The target was a YugN-like family protein.

Target sequence: MIFENTGLVGLQSDLLYLDESAEKAGFIRWQWEYYRATYDCKIEDSAGGGDYFLRVNTRAVEGKLEKPDAVLAIEAVYLGKATFPHGLEYESSVPQTVLNTAGERILELKRLLEA

Starting minibinder sequence: SKEIIEFYKNQIEDLQIIFNVYMREGEFTLKKGIDLLEYFKEVFEKFGLDTSLVTEYMKKVGELKYSEYMELFDILRIFFRNQ

All structures and binding effects described here were computed, and none was measured.

The first step made two mutations in the binder's helix 1: Q to E at position 16, which lay against target W32, and E to Y at position 25, which formed a salt bridge with target K42. With both, predicted affinity rose, and the variant became the incumbent, the best design so far. E16 hydrogen-bonded to W32 and Y25 rested against K42, but their contributions could not be separated.

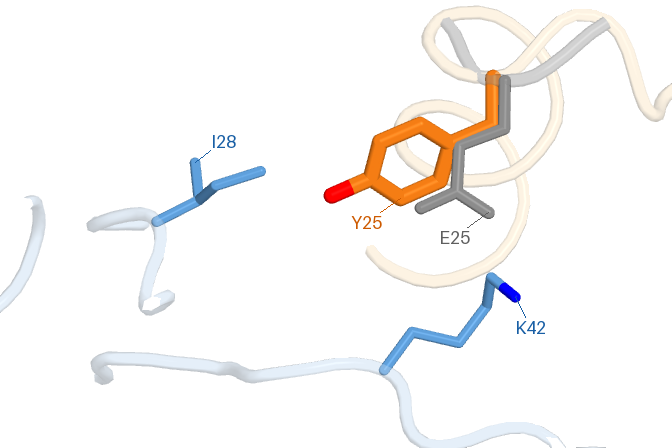
E to Y at position 25 beside target I28 and K42, with the old side chain gray, the new one orange and target residues blue. In every panel, a dashed line is a polar contact in that particular model; some don't hold up in repeat predictions, and the text doesn't count them.

Next came L to N at position 15, a helix 1 residue touching target F84 and P85. Against the incumbent, this variant was predicted to bind far more weakly. No reliable bound arrangement emerged, perhaps because a polar amide could not replace leucine's fit against these nonpolar rings.

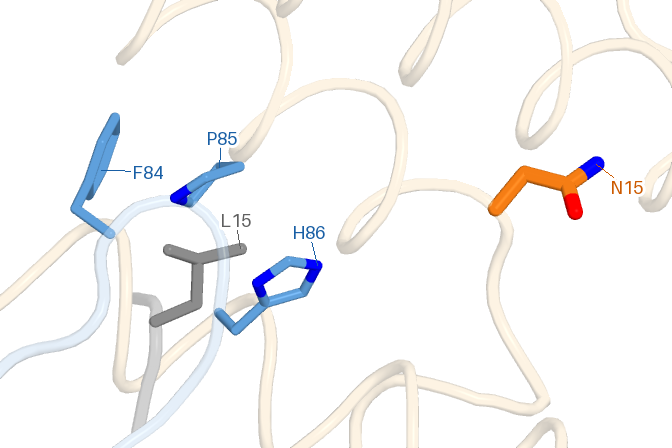
L to N at position 15, overlaid on the earlier pose, near target F84, P85 and H86.

In helix 2, Y to T at position 39 replaced a ring contacting target P85 and H86. The mutation strongly disfavored modelled binding. Threonine kept P85 but seemed too short to reach H86, and binder Q11 lost its hydrogen bond to the target's G87 backbone.

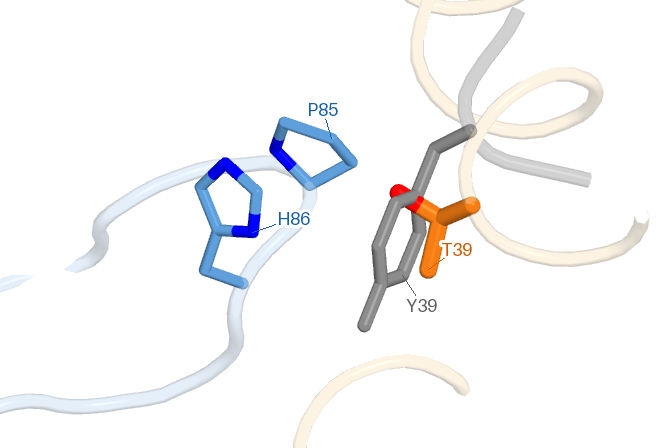
Y to T at position 39, with target P85 and H86.

The following step tried D to Y at position 14. This helix 1 aspartate paired with target R55, touched G87 and L88, and hydrogen-bonded to the L88 backbone. The change made for a much worse predicted binder. The complex could not be modelled with confidence, plausibly because the charge pairing was gone.

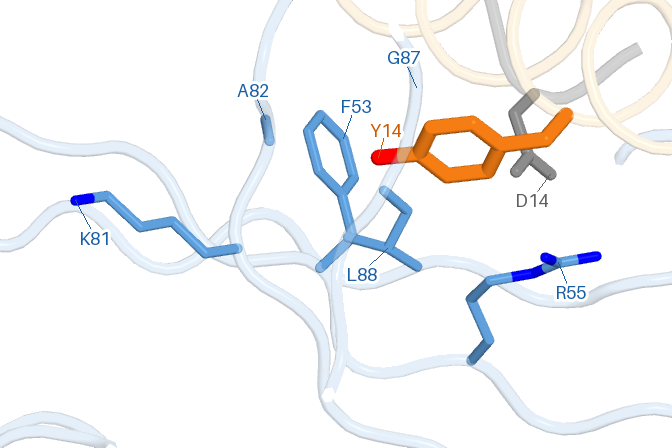
D to Y at position 14, with target R55, G87 and L88.

E to Y at position 13, also in helix 1, altered a residue that touched only target W32. On this prediction, binding became stronger, and the mutation joined the incumbent. Tyrosine contacted target W30, Q31, W32 and T38, hydrogen-bonding to T38 and the W30 backbone, while binder K9 and I12 gained contact with W32. A broad ring apparently suited this tryptophan-rich surface.

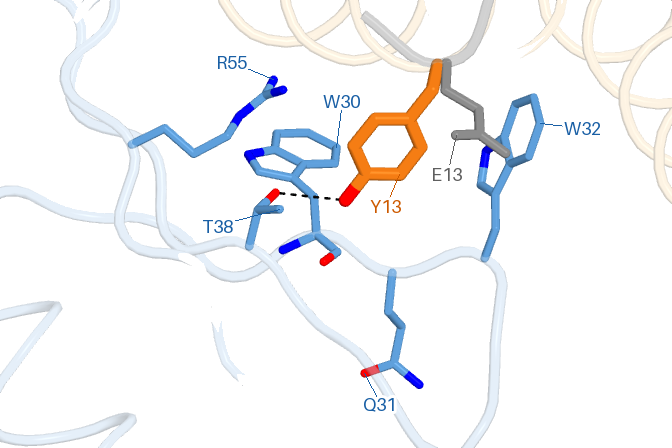
E to Y at position 13, with target W30, Q31, W32 and T38.

Y to I at position 39 revisited the tyrosine beside target P85 and H86. Computed affinity fell relative to the incumbent. Like threonine, isoleucine kept only P85, and binder Q11 again lost its backbone hydrogen bond. Nonpolar character seemed insufficient without the ring's reach.

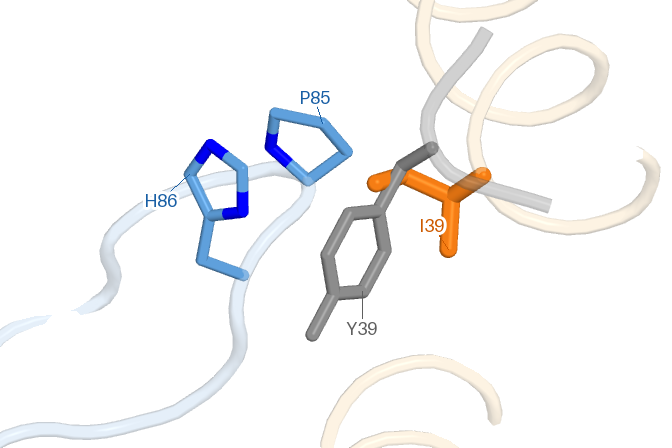
Y to I at position 39, with target P85 and H86.

In helix 4, R to N at position 77 changed a residue lying against target W32. With this mutation, predicted affinity fell. Asparagine made no lasting target contact, and binder I12 and Y13 lost some of theirs. Arginine's length probably helped enclose the tryptophan.

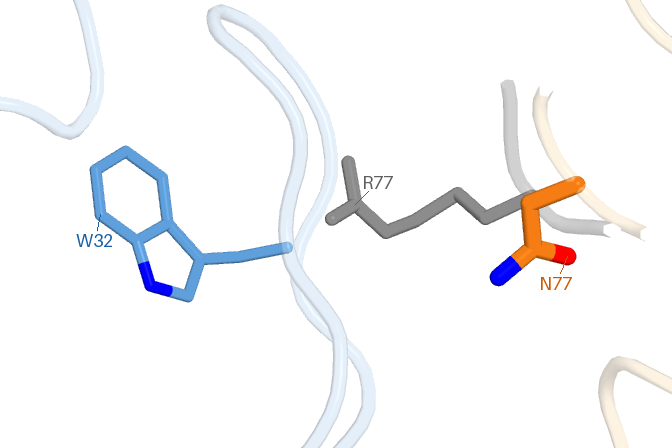
R to N at position 77, with target W32.

One step combined Y to E at position 13, whose ring spanned target W30 to W32 and T38, with D to N at position 35, which touched target P85 from helix 2. Compared with the incumbent, the pair was predicted to bind much more weakly. N35 retained P85, whereas E13 kept only W32. Losing the ring was a likely cause, though N35 was never tested alone.

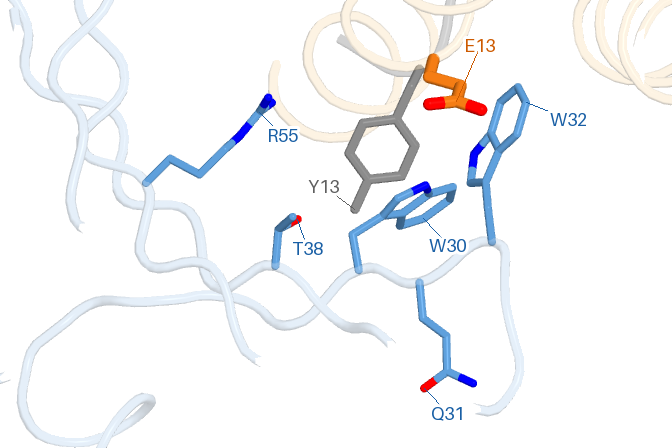
Y to E at position 13, with target W30, Q31, W32 and T38.

I to L at position 17 reshaped a helix 1 side chain touching target W30, D40 and F53. The mutation favored computed binding and was carried forward. Leucine exchanged F53 for target I28, and binder Y13 gained a hydrogen bond to the target's T38 backbone. Because the two side chains are isomers, shape or leucine's greater helix preference may have mattered.

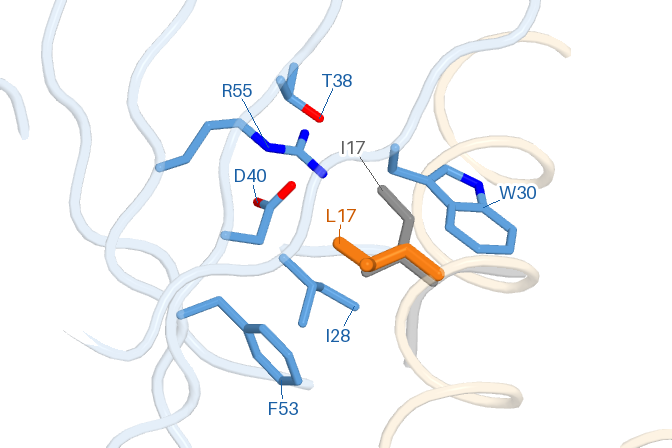
I to L at position 17, with target I28, W30, D40 and F53.

One helical turn along, V to F at position 21 enlarged a residue resting on target K42 and F53. This made for a worse predicted binder. Phenylalanine kept both partners and added target I28 and D40, so lost contacts did not explain the result. The ring may have crowded the site.

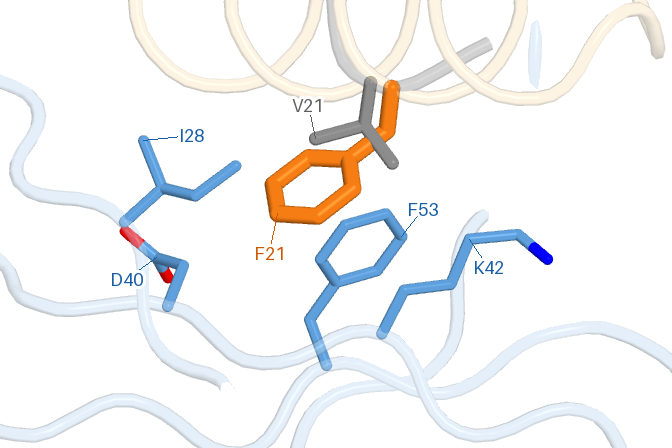
V to F at position 21, with target I28, D40, K42 and F53.

The next step paired E to M at position 16 with I to V at position 18. The glutamate touched target W30 and hydrogen-bonded to W32, while the isoleucine met target F53, F84 and L88. On this prediction, binding became far weaker. M16 touched W32 without the hydrogen bond, V18 kept the same partners with less bulk, and binder K9 lost its salt bridge to target E33. Either mutation could have been responsible.

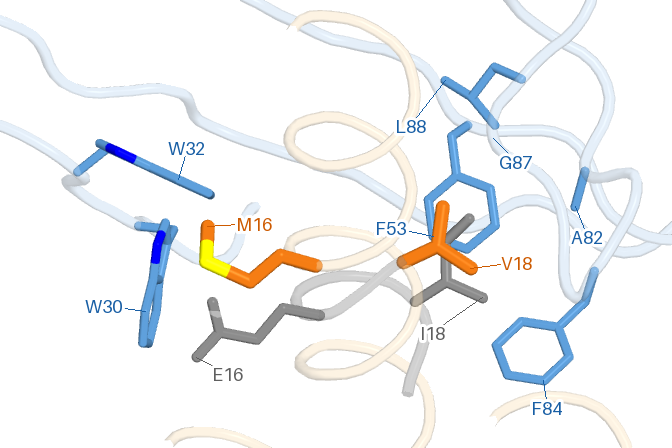
I to V at position 18 and E to M at position 16, with target W30, W32, F53, F84 and L88.

K to H at position 32 changed a helix 2 residue bordering target F84. Predicted affinity stayed about level, and the incumbent was retained. Histidine also touched F84, although binder F28 no longer did, suggesting some tolerance here.

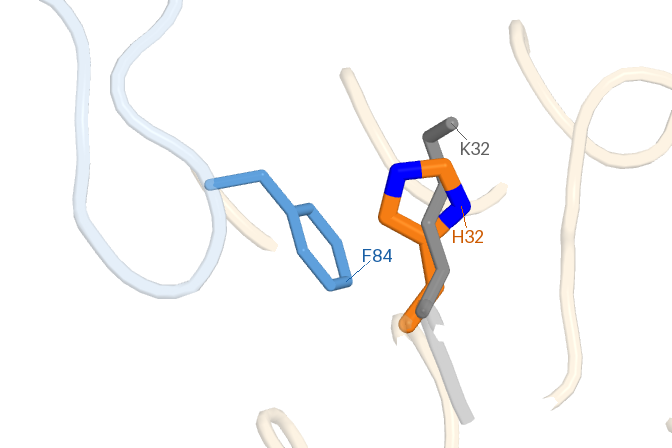
K to H at position 32, with target F84.

D to I at position 14 was then combined with Y to V at position 39, replacing the binder's partners for target R55 and L88 and for target P85 and H86, respectively. With both mutations, predicted affinity fell steeply. No dependable pose was found, consistent with the earlier sensitivity of both positions, though neither mutation was isolated.

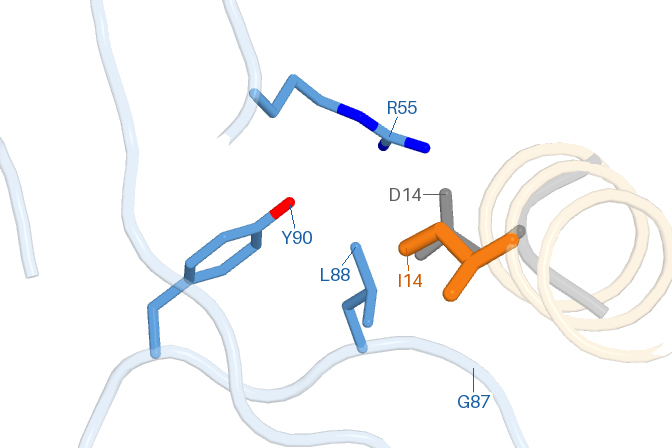
D to I at position 14, overlaid on the earlier pose, near target R55, G87 and L88.

L to Y at position 15 returned to the leucine against target F84 and P85. Beside the incumbent, this variant was expected to bind far more weakly. Tyrosine hydrogen-bonded to the P85 backbone but lost F84, and binder Q11 lost its bond to target G87. Together with the asparagine result, this suggested a need for a medium-sized nonpolar side chain.

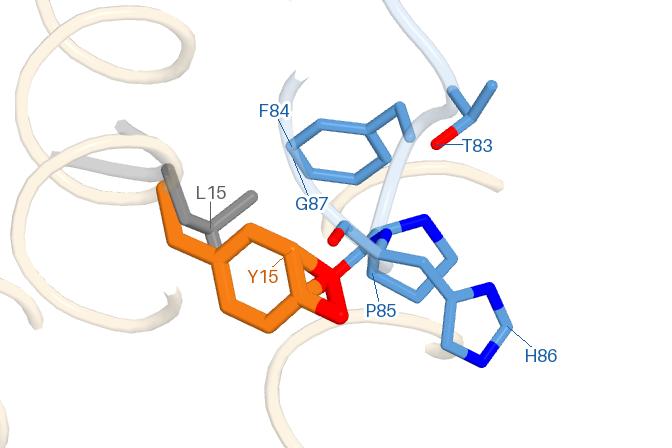
L to Y at position 15, with target F84, P85 and H86.

Y to F at position 13 removed the hydroxyl from the residue that contacted target W30 to W32 and hydrogen-bonded to T38. The mutation was roughly neutral for modelled binding and was not adopted. Phenylalanine touched the same residues without bonding to T38, implying that the ring mattered more than the hydroxyl.

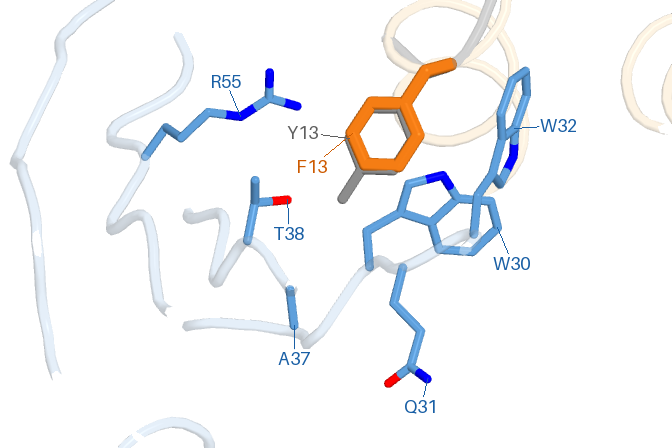
Y to F at position 13, with target W30, Q31, W32 and T38.

R to Y at position 81 altered a helix 4 residue that only grazed target W32. It made for a much worse predicted binder. Tyrosine found no consistent target partner, and the contacts did not account for so large an effect.

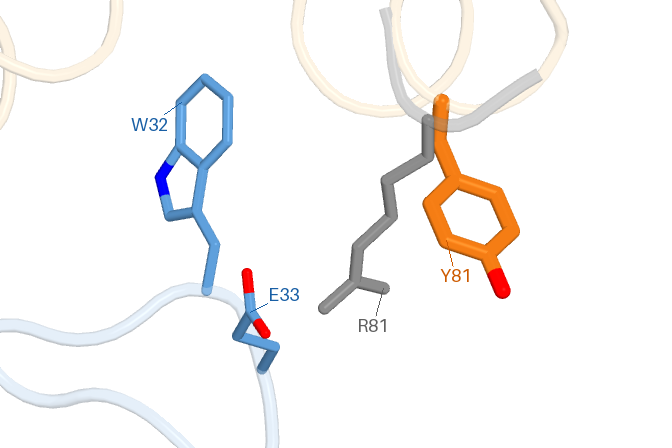
R to Y at position 81, with target W32 and E33.

Y to T at position 13 put a small side chain in place of the ring covering target W30 to W32 and T38. On this prediction, binding became much weaker. Threonine reached only W32, and binder Q11 and D14 lost their hydrogen bonds to the target backbone. The ring may therefore have steadied helix 1 as a whole.

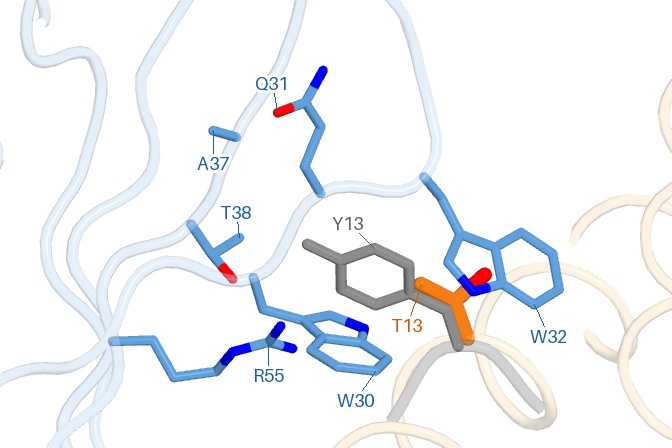
Y to T at position 13, with target W30, Q31, W32 and T38.

Another step joined Y to E at position 13, on that same patch, with R to M at position 81, at the fringe of target W32. Computed affinity fell relative to the incumbent. E13 formed a salt bridge with target R36 and M81 touched target E33, but binder Q11 and D14 again lost their backbone bonds. The new contacts apparently did not compensate, though blame could not be divided between the mutations.

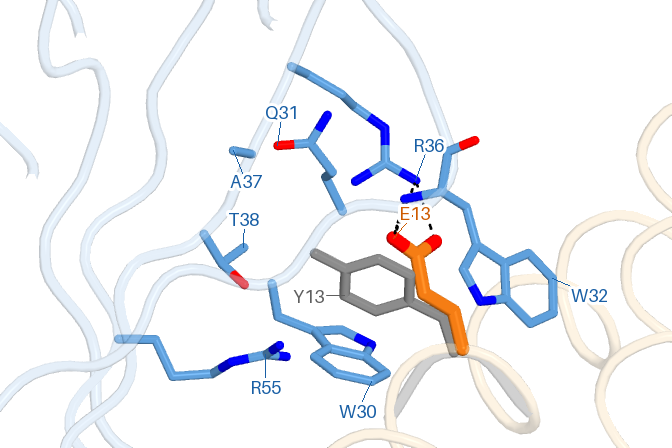
Y to E at position 13, with target W30, W32, R36 and T38.

E to A at position 16 trimmed the side chain that touched target W30 and hydrogen-bonded to W32. With alanine, predicted affinity fell. Both tryptophans remained in contact, but the hydrogen bond disappeared and binder K9 left W32, suggesting that glutamate's polar tip was useful.

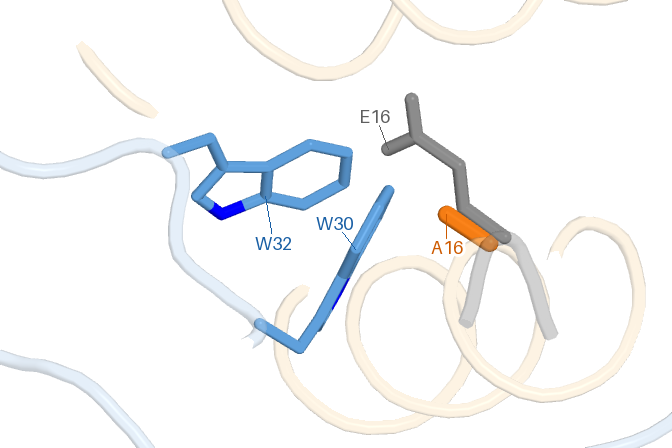
E to A at position 16, with target W30 and W32.

The best design overall carried E to Y at position 13, Q to E at position 16, I to L at position 17 and E to Y at position 25. It had a confidently modelled interface and was predicted to bind far better than the starting design.

Final sequence: SKEIIEFYKNQIYDLELIFNVYMRYGEFTLKKGIDLLEYFKEVFEKFGLDTSLVTEYMKKVGELKYSEYMELFDILRIFFRNQ

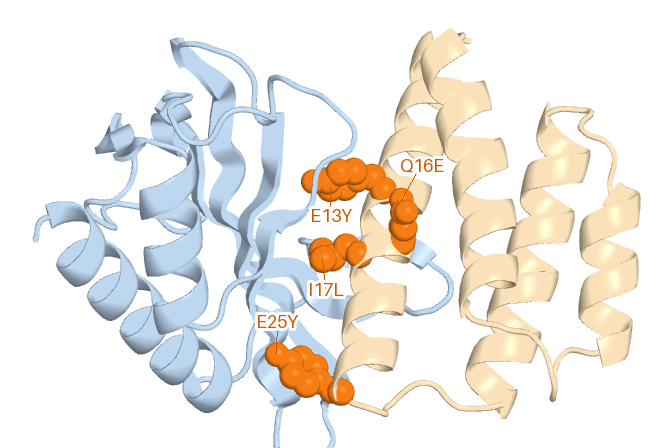
The final complex, with the target pale blue, the binder pale orange and side chains differing from the start shown as orange spheres.

The predictions favored a binder whose helix 1 carried most of the interface. Around target W30 and W32, they preferred an aromatic ring at binder position 13, glutamate over alanine at 16, leucine over isoleucine at 17, and the long arginine at 77. Target R55 and the L88 backbone were best served by aspartate at 14. Around target F53, F84 and P85, the favored design kept nonpolar L15, I18 and V21, while binder Y39 reached target H86. Position 32 tolerated histidine, and Y25, never tested alone, had no steady contact in the final model.

The changes to avoid, on these predictions, were removing the ring at 13 or 39, losing the acid at 14, putting asparagine or tyrosine at 15, shortening 77, and introducing phenylalanine at 21 or tyrosine at 81. An added contact or hydrogen bond did not by itself ensure better predicted binding.